# Side-chain swaps in a minibinder against an ArsR family regulator

The target was an ArsR family transcriptional regulator from Gammaproteobacteria.

Target sequence: MDKRKLAKAFKALSHPNRLQIYQEILRRRSLSSKEFAGCALTDFISALNVGAPTVSHHIKELVNADLISVEKQGKYVTCFLNEATCEYLQMFFRDKGSLGPGSQDQGSLQNHEEKV

Starting binder sequence: DKEEEEREERILKAAADFFEEIRKASKNEEEAAQYAVIQTAKIFHDAKDEKKAEKKYAKMFKKNFPKHADKLIEKVKEILKAVKELEQ

The two are predicted to dock like this:
């Protein structure tokens, strides 16, 4: 288990703009059935109310933390969730969790997630 | 190098303990893992004002996870402490 990779990921996500970018990529990926087309870098310019160089910097930081990947076609940049890293975070969670049978709790994550 | 690794390990332990409490409060492990990662990142950000963060998450967990709120709040405090140590 690469503890340094996990710590780096959490540090990268602690910036509000980077977290907002990552959450949007997660949201769009979760709404896609089987073909996630990615998120254009330019989509984040208006959403974050910052300039393109600032968005580009945040994208680089997320790539450096291995949280997302990018695809470039000319000057167009498309961002994708790094599925391996996402799965790695889930495996870290499962490895530290207790028994699976005890996970049938009545809590609701939906009520909380959409209040941001 | 070794001191940095020890600080990173304390942060990861606090995050893992929080993940465990989220998993206990959740029905879906994959959803819980994504939620826990996102909330941990938000707690890291909010750690710059530890007392404000503590009040924010206490109110949020009491509302959204009343059966697990006390334990969730305890784990948030552990994360805030570990993050503050890193900033020193």
């Amino acid at each position: 288990m690469d503890k340094r990779k996990l710590a780096k990921a959490f540090k990268a996500l602690s910036h509000p703009n980077r977290l907002q970018i990552y959450q949007e990529i997660l949201r769009r990926r979760s709404l896609s059935s089987k073909e996630f087309a990615g998120c254009a870098l330019t989509d984040f310019i208006s959403a974050l109310n910052v300039g393109a160089p600032t968005v580009s910097h945040h994208i680089k930081e997320l790539v450096n933390a291995d949280l997302i990947s990018v695809e470039k076609q000319g000057k167009y940049v498309t961002c994708f969730l790094n599925e391996a890293t996402c799965e790695y975070l889930q495996m870290f969670f499962r490895d530290k969790g207790s028994l699976g049978p005890g996970s049938q709790d009545q809590g609701s994550l939906q009520n909380h997630e959409e209040k941001v | 190098d070794k001191e940095e690794e020890e600080r990173e390990e304390r942060i990861l332990k606090a995050a893992a303990d929080f993940f465990e409490e989220i998993r206990k409060a959740s029905k879906n492990e994959e959803e819980a893992a994504q939620y826990a990662v996102i909330q941990t990142a938000k707690i890291f950000h909010d750690a710059k004002d530890e007392k404000k963060a503590e009040k924010k998450y206490a109110k949020m967990f009491k509302k959204n996870f009343p059966k697990h709120a006390d334990k969730l709040i305890e784990k948030v405090k552990e994360i805030l402490k570990a993050v503050k140590e890193l900033e020193q």

All structures and binding outcomes described here were predicted by computation, and none was measured.

## Binder helices 2 and 3

The first design carried Glu29Ser in binder helix 2. The starting binder had no reliable placement on the target, so Glu29 had no assignable partner. The variant was predicted to bind less tightly than the start, which remained the baseline. It could not be placed either, leaving the loss unexplained.

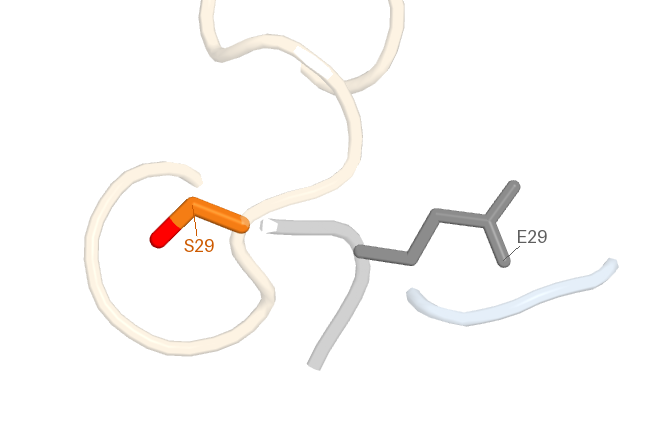
Glu29Ser, with the old binder laid onto the new pose, the old side chain gray and the new one orange; target residues, blue in close-ups, are too distant to be drawn. Dashes in these pictures mark polar contacts in a single prediction; the text counts only contacts that most of the models share.

Asn64Gln lengthened an amide side chain in binder helix 3, again at a position without defined contacts. When evaluated computationally, the swap neither helped nor hurt binding. The arrangement of the complex stayed uncertain, and Asn64 was kept.

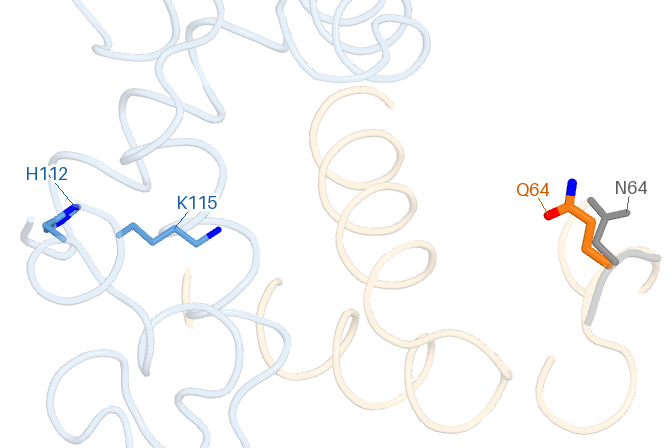
Asn64Gln, with target His112 and Lys115.

Ala32Asp put a negative charge into binder helix 2, in place of an alanine with no known target partner. Under this swap, the interface was predicted to weaken. No dependable binding mode emerged to show why, and the start remained the baseline.

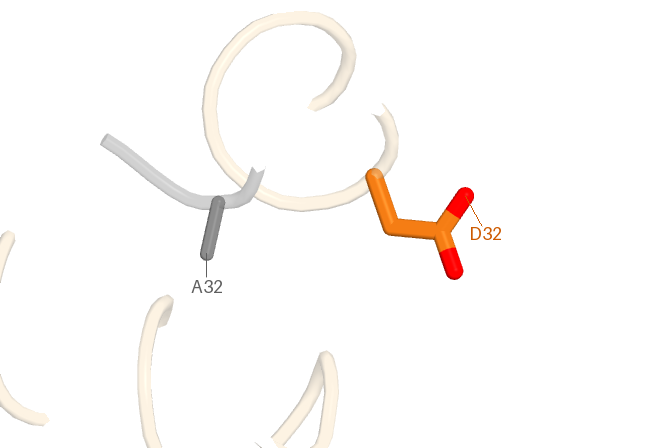
Ala32Asp, with the old binder laid onto the new pose and no target residue near enough to draw.

## Binder helix 1 and the start of helix 2

Ala16Lys replaced a small residue in binder helix 1 whose contacts were likewise undefined. Modeling suggested that the binder gained affinity for the target. The complex now had a credible arrangement, with binder Lys16 lying against target Phe92 and Lys96. The long hydrocarbon stem of lysine may have supplied packing that a methyl group could not. This design became the baseline.

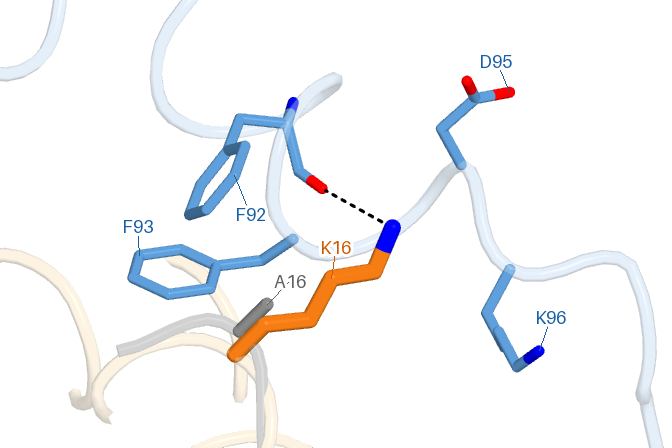
Ala16Lys, with target Phe92, Phe93, Asp95 and Lys96.

Ala33Arg enlarged a residue of binder helix 2 that rested against target Gln90 and Arg94. The variant was predicted to bind less tightly than the baseline. It could no longer be positioned reliably, plausibly because a long, positive side chain did not suit a close approach to target Arg94. Ala33 was retained.

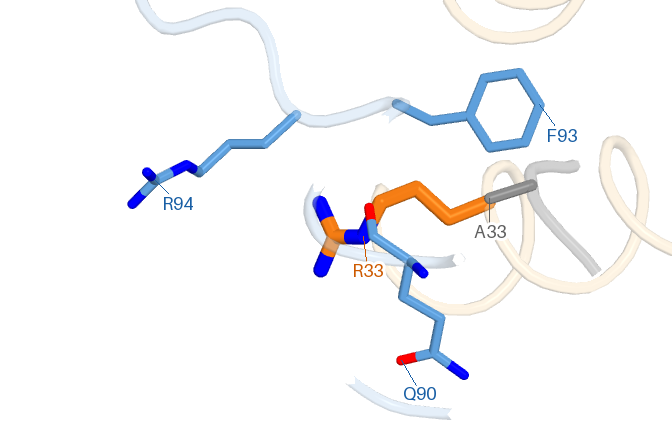
Ala33Arg, with target Gln90, Phe93 and Arg94.

Glu29Ser was tried again, now on the Lys16 baseline, where binder Glu29 lay against target Arg94. In the computed evaluation, the swap hurt binding. The complex lost its well-defined arrangement. Serine has neither the reach nor the negative charge of glutamate, both of which probably suited the arginine, and the swap was dropped.

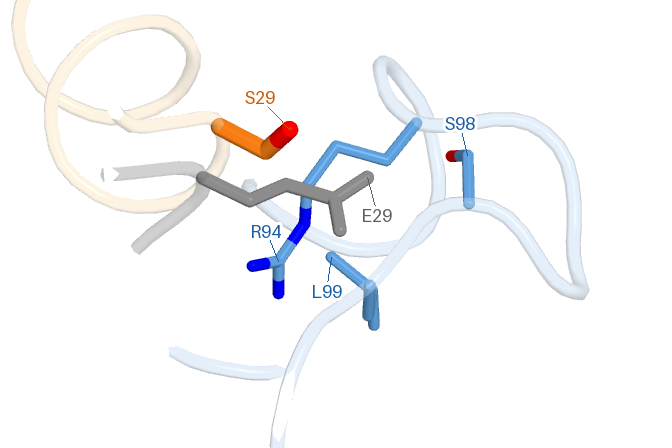
Glu29Ser, with target Arg94, Ser98 and Leu99.

Glu9Ala removed a carboxylate in binder helix 1 that formed a salt bridge with target Lys3. The predicted interface became neither stronger nor weaker. Ala9 only grazed that lysine, and the binder shifted on the target. The bridge may have contributed little, or the shift may have compensated for its loss. The baseline was unchanged.

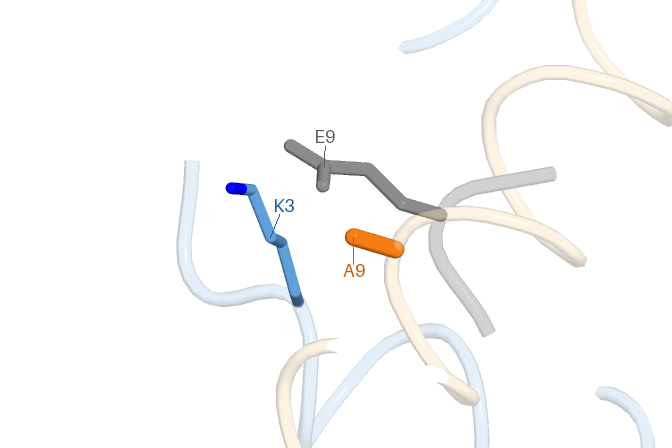
Glu9Ala, with target Lys3.

Glu30Gln neutralized a residue in binder helix 2 that made marginal contact with target Gln90 and Arg94. Modeling indicated that the binder retained its affinity. Its position moved, and Gln30 brushed only target Gln90. The negative charge therefore seemed dispensable in this setting, although the swap was not carried forward.

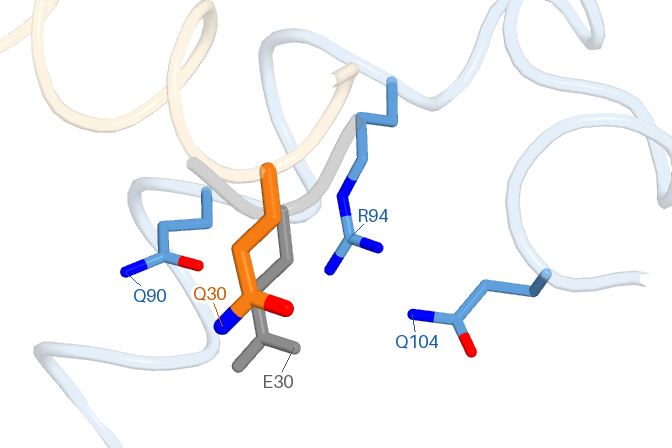
Glu30Gln, with target Gln90, Arg94 and Gln104.

Arg23Thr shortened a residue in binder helix 1 that had no persistent contact with the target. The variant was predicted to bind about as tightly as the baseline. Thr23 found no regular partner either, consistent with a position that contributed little to the interface. Arg23 stayed.

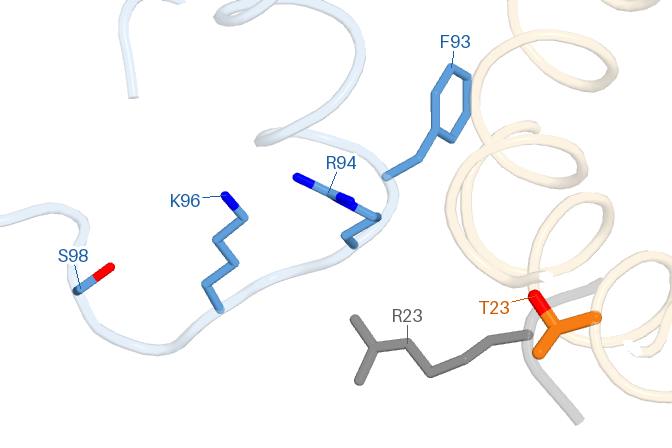
Arg23Thr, with target Phe93, Arg94, Lys96 and Ser98.

Ala32Leu added hydrophobic bulk in binder helix 2, where the alanine made no lasting target contact. On evaluation, the swap greatly hurt predicted binding and was discarded. The variant had no trustworthy placement. Because aspartate had also fared worse here, the position may need a small side chain, perhaps to let the binder's own helices pack together.

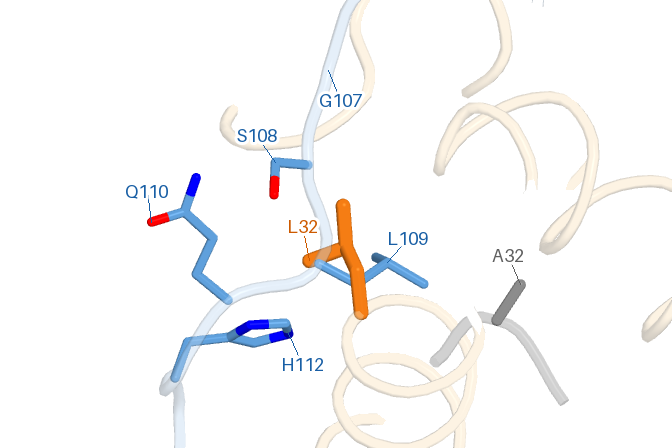
Ala32Leu, with the variant laid onto the earlier design's pose, beside target Gly107, Ser108, Leu109, Gln110 and His112.

## The patch around target Phe10

Phe44Tyr added a hydroxyl to a ring in binder helix 2 that leaned on target Phe10. Under this swap, the interface was predicted to become much stronger. Tyr44 kept that contact and also reached target Lys11 and Ser14. Farther away, binder Glu30 gained a backbone hydrogen bond to target Gln90, and binder Ala33 met target Phe93. A ring with a polar tip probably suited this mixed aromatic and polar patch and helped seat the whole helix. The new baseline was Ala16Lys + Phe44Tyr.

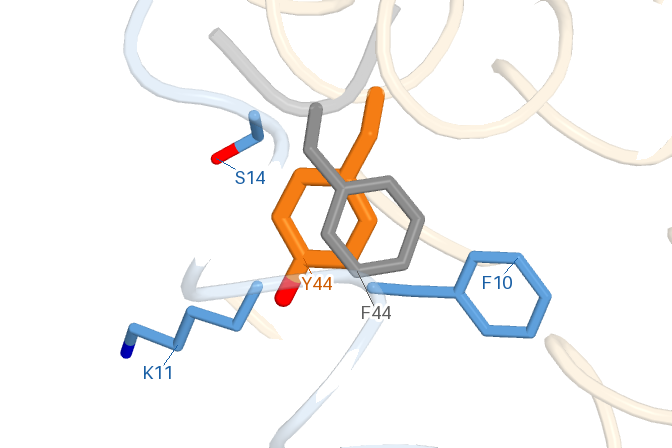
Phe44Tyr, with target Phe10, Lys11 and Ser14.

Tyr44Asp exchanged that binder ring, which spanned target Phe10, Lys11 and Ser14, for a short acid. Modeling suggested that the binder lost much of its affinity. No reliable complex remained. Any attraction to target Lys11 apparently could not replace the size and packing of an aromatic ring, and Tyr44 was kept.

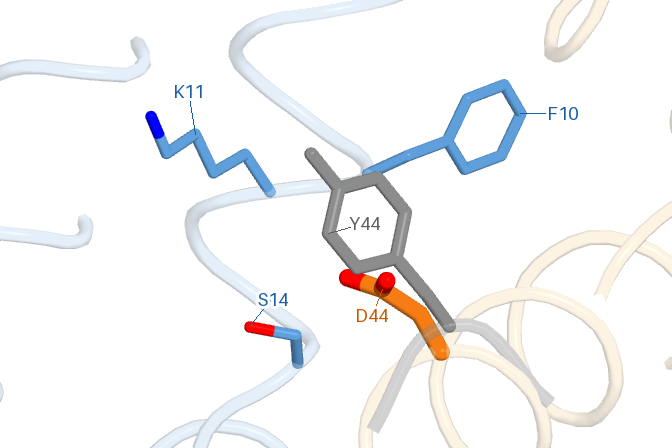
Tyr44Asp, with target Phe10, Lys11 and Ser14.

## The surfaces around target Phe93 and Ala7

Glu20Ile placed a branched hydrophobic residue in binder helix 1, where glutamate had lightly touched target Phe93. The variant was predicted to bind far less tightly than the baseline and was set aside. Ile20 settled against target Leu99 instead. That contact did not readily explain so large a loss, but it showed that added hydrophobic packing need not improve a design.

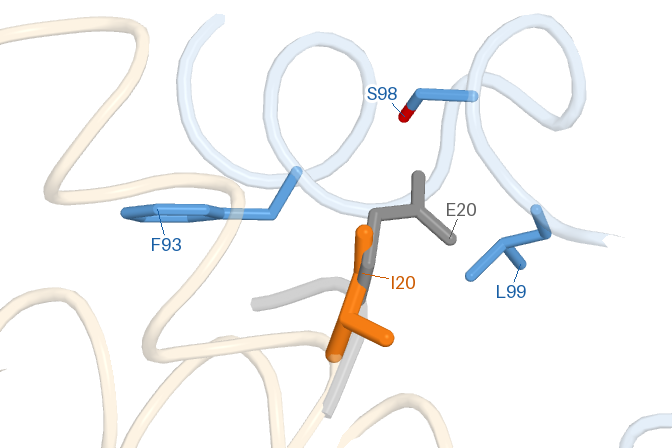
Glu20Ile, with target Phe93, Ser98 and Leu99.

Glu4Asp shortened an acid near the start of binder helix 1 that was salt-bridged to target Arg4. The swap was computed to neither help nor hurt binding. Asp4 held no consistent target contact, presumably for lack of reach, which suggested that this bridge was expendable. The baseline kept Glu4.

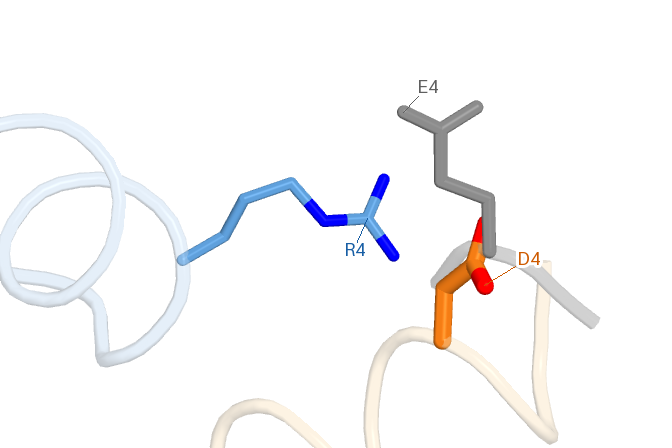
Glu4Asp, with target Arg4.

Glu8Phe replaced an acid in binder helix 1 that formed a salt bridge with target Arg4 and lay against target Ala7. With this swap, the modeled interface became much weaker. Phe8 contacted target Ala7 and Phe10, but the bridge was gone. Binder Glu4 paired with target Lys11, and binder Val37 reached target Phe10, while binder Leu12 left target Lys3. The binder also lost the Glu29 salt bridge to target Arg94 and the Glu30 backbone hydrogen bond to target Gln90. Accommodating the ring may have disturbed these distant contacts, and the swap was rejected.

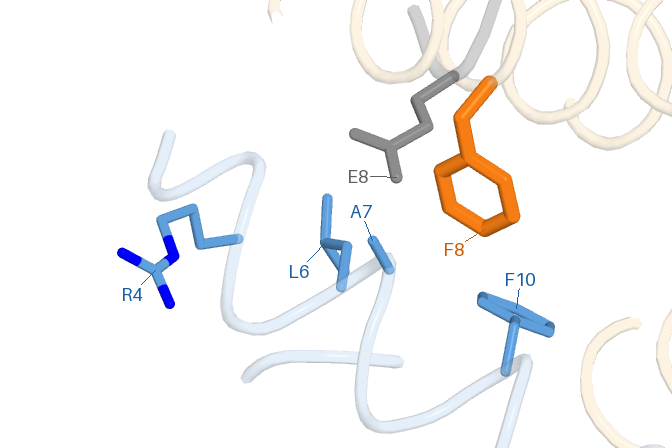
Glu8Phe, with target Arg4, Leu6, Ala7 and Phe10.

Phe19His put a smaller, more polar ring into binder helix 1, where phenylalanine rested on target Phe93 and Arg94. Modeling pointed to a large loss of affinity. His19 still touched target Phe93 and hydrogen-bonded to its backbone, but no longer met target Arg94. The binder's Glu29 salt bridge and Glu30 backbone hydrogen bond disappeared, as did the contact of binder Ala33 with target Phe93. The hydrophobic ring probably supported this whole cluster in a way the new hydrogen bond could not. Phe19 was retained.

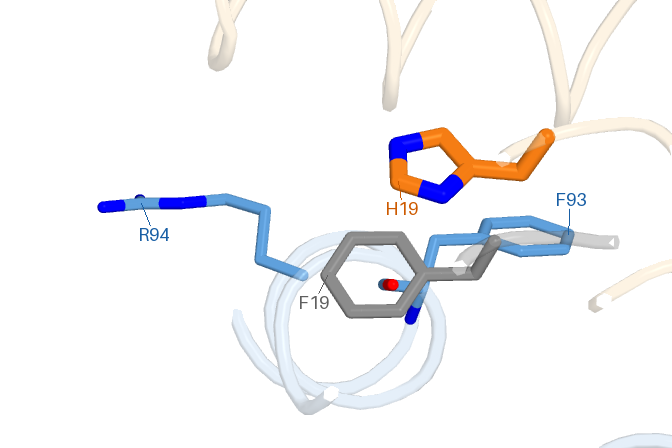
Phe19His, with target Phe93 and Arg94.

Ala33Arg was revisited on the baseline containing Tyr44, where binder Ala33 nestled against target Gln90, Phe93 and Arg94. The variant was predicted to bind far less tightly. Arg33 touched the same residues but brought its positive charge close to target Arg94, which lost its contact with binder Phe19 and its salt bridge with binder Glu29. The backbone hydrogen bond from binder Glu30 also broke. Repulsion and crowding were the likely causes, in keeping with the earlier result, and alanine stayed.

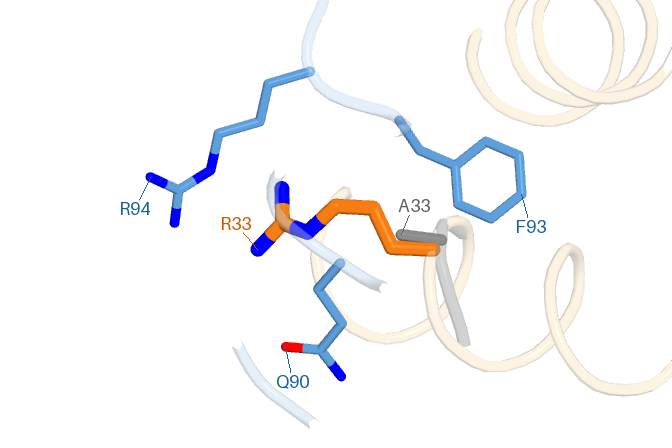
Ala33Arg, with target Gln90, Phe93 and Arg94.

Ile11Phe introduced a ring into binder helix 1, where isoleucine had no sustained contact with the target. In the computed evaluation, the swap helped binding. Phe11 lay against target Ala7 and Phe10, and binder Glu5 gained contact with target Arg4. Binder Glu9 left target Lys3, and binder His45 lost a hydrogen bond to the backbone of target Ser14. The longer aromatic side chain probably reached enough hydrophobic surface to outweigh those losses, and the swap was kept.

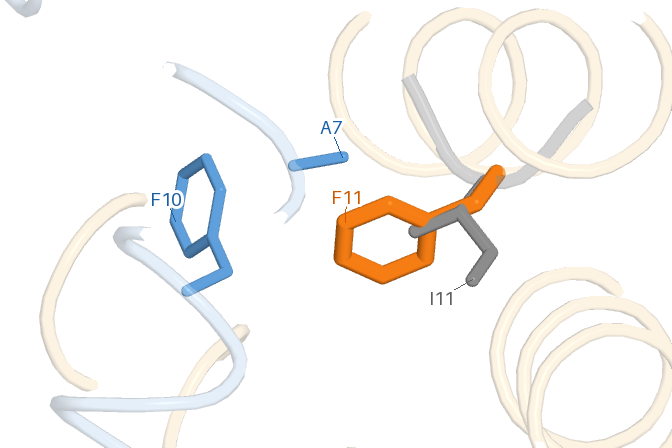
Ile11Phe, with target Ala7 and Phe10.

## The interface as a whole

The best design overall was Ile11Phe + Ala16Lys + Phe44Tyr. It had a confidently modeled interface and was predicted to bind far better than the start.

Final binder sequence: DKEEEEREERFLKAAKDFFEEIRKASKNEEEAAQYAVIQTAKIYHDAKDEKKAEKKYAKMFKKNFPKHADKLIEKVKEILKAVKELEQ

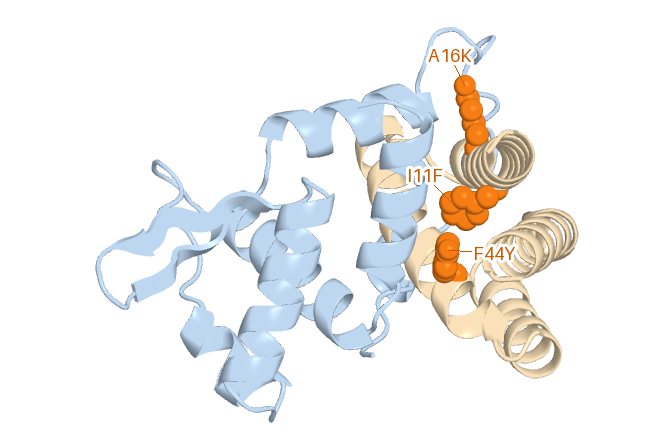
The whole final complex, with the target pale blue, the binder pale orange and the side chains that differ from the start shown as orange spheres.

The predictions favored a largely hydrophobic face on binder helices 1 and 2. Target Phe10 was covered by binder Phe11, Leu12, Thr40 and Tyr44, with phenylalanine preferred to isoleucine at position 11 and tyrosine the best residue tried at 44. Target Phe93 was surrounded by binder Ala15, Phe19, Ala33, Ala36 and Val37, where the models favored a nonpolar ring at 19 and a small residue at 33. Binder Ile38, Ala41 and Lys42 extended the face over target Leu19 but were not varied. Lysine was preferred to alanine at binder position 16, although it was not among the final interface contacts.

Among the binder's acids, the predictions favored keeping Glu29 beside target Arg94, Glu8 beside target Arg4, and Glu20 over isoleucine. The salt bridges from binder Glu4 and Glu9 could each be given up with little predicted effect. The changes to avoid, according to the models, were a bulky positive residue facing target Arg94, a larger side chain at binder position 32, and a smaller, more polar replacement at 19 or 44. Added hydrophobic bulk depended on placement: phenylalanine reached target Ala7 and Phe10 from either binder position 8 or 11, but was favored only at 11, where it left the contacts around target Gln90 and Arg94 intact.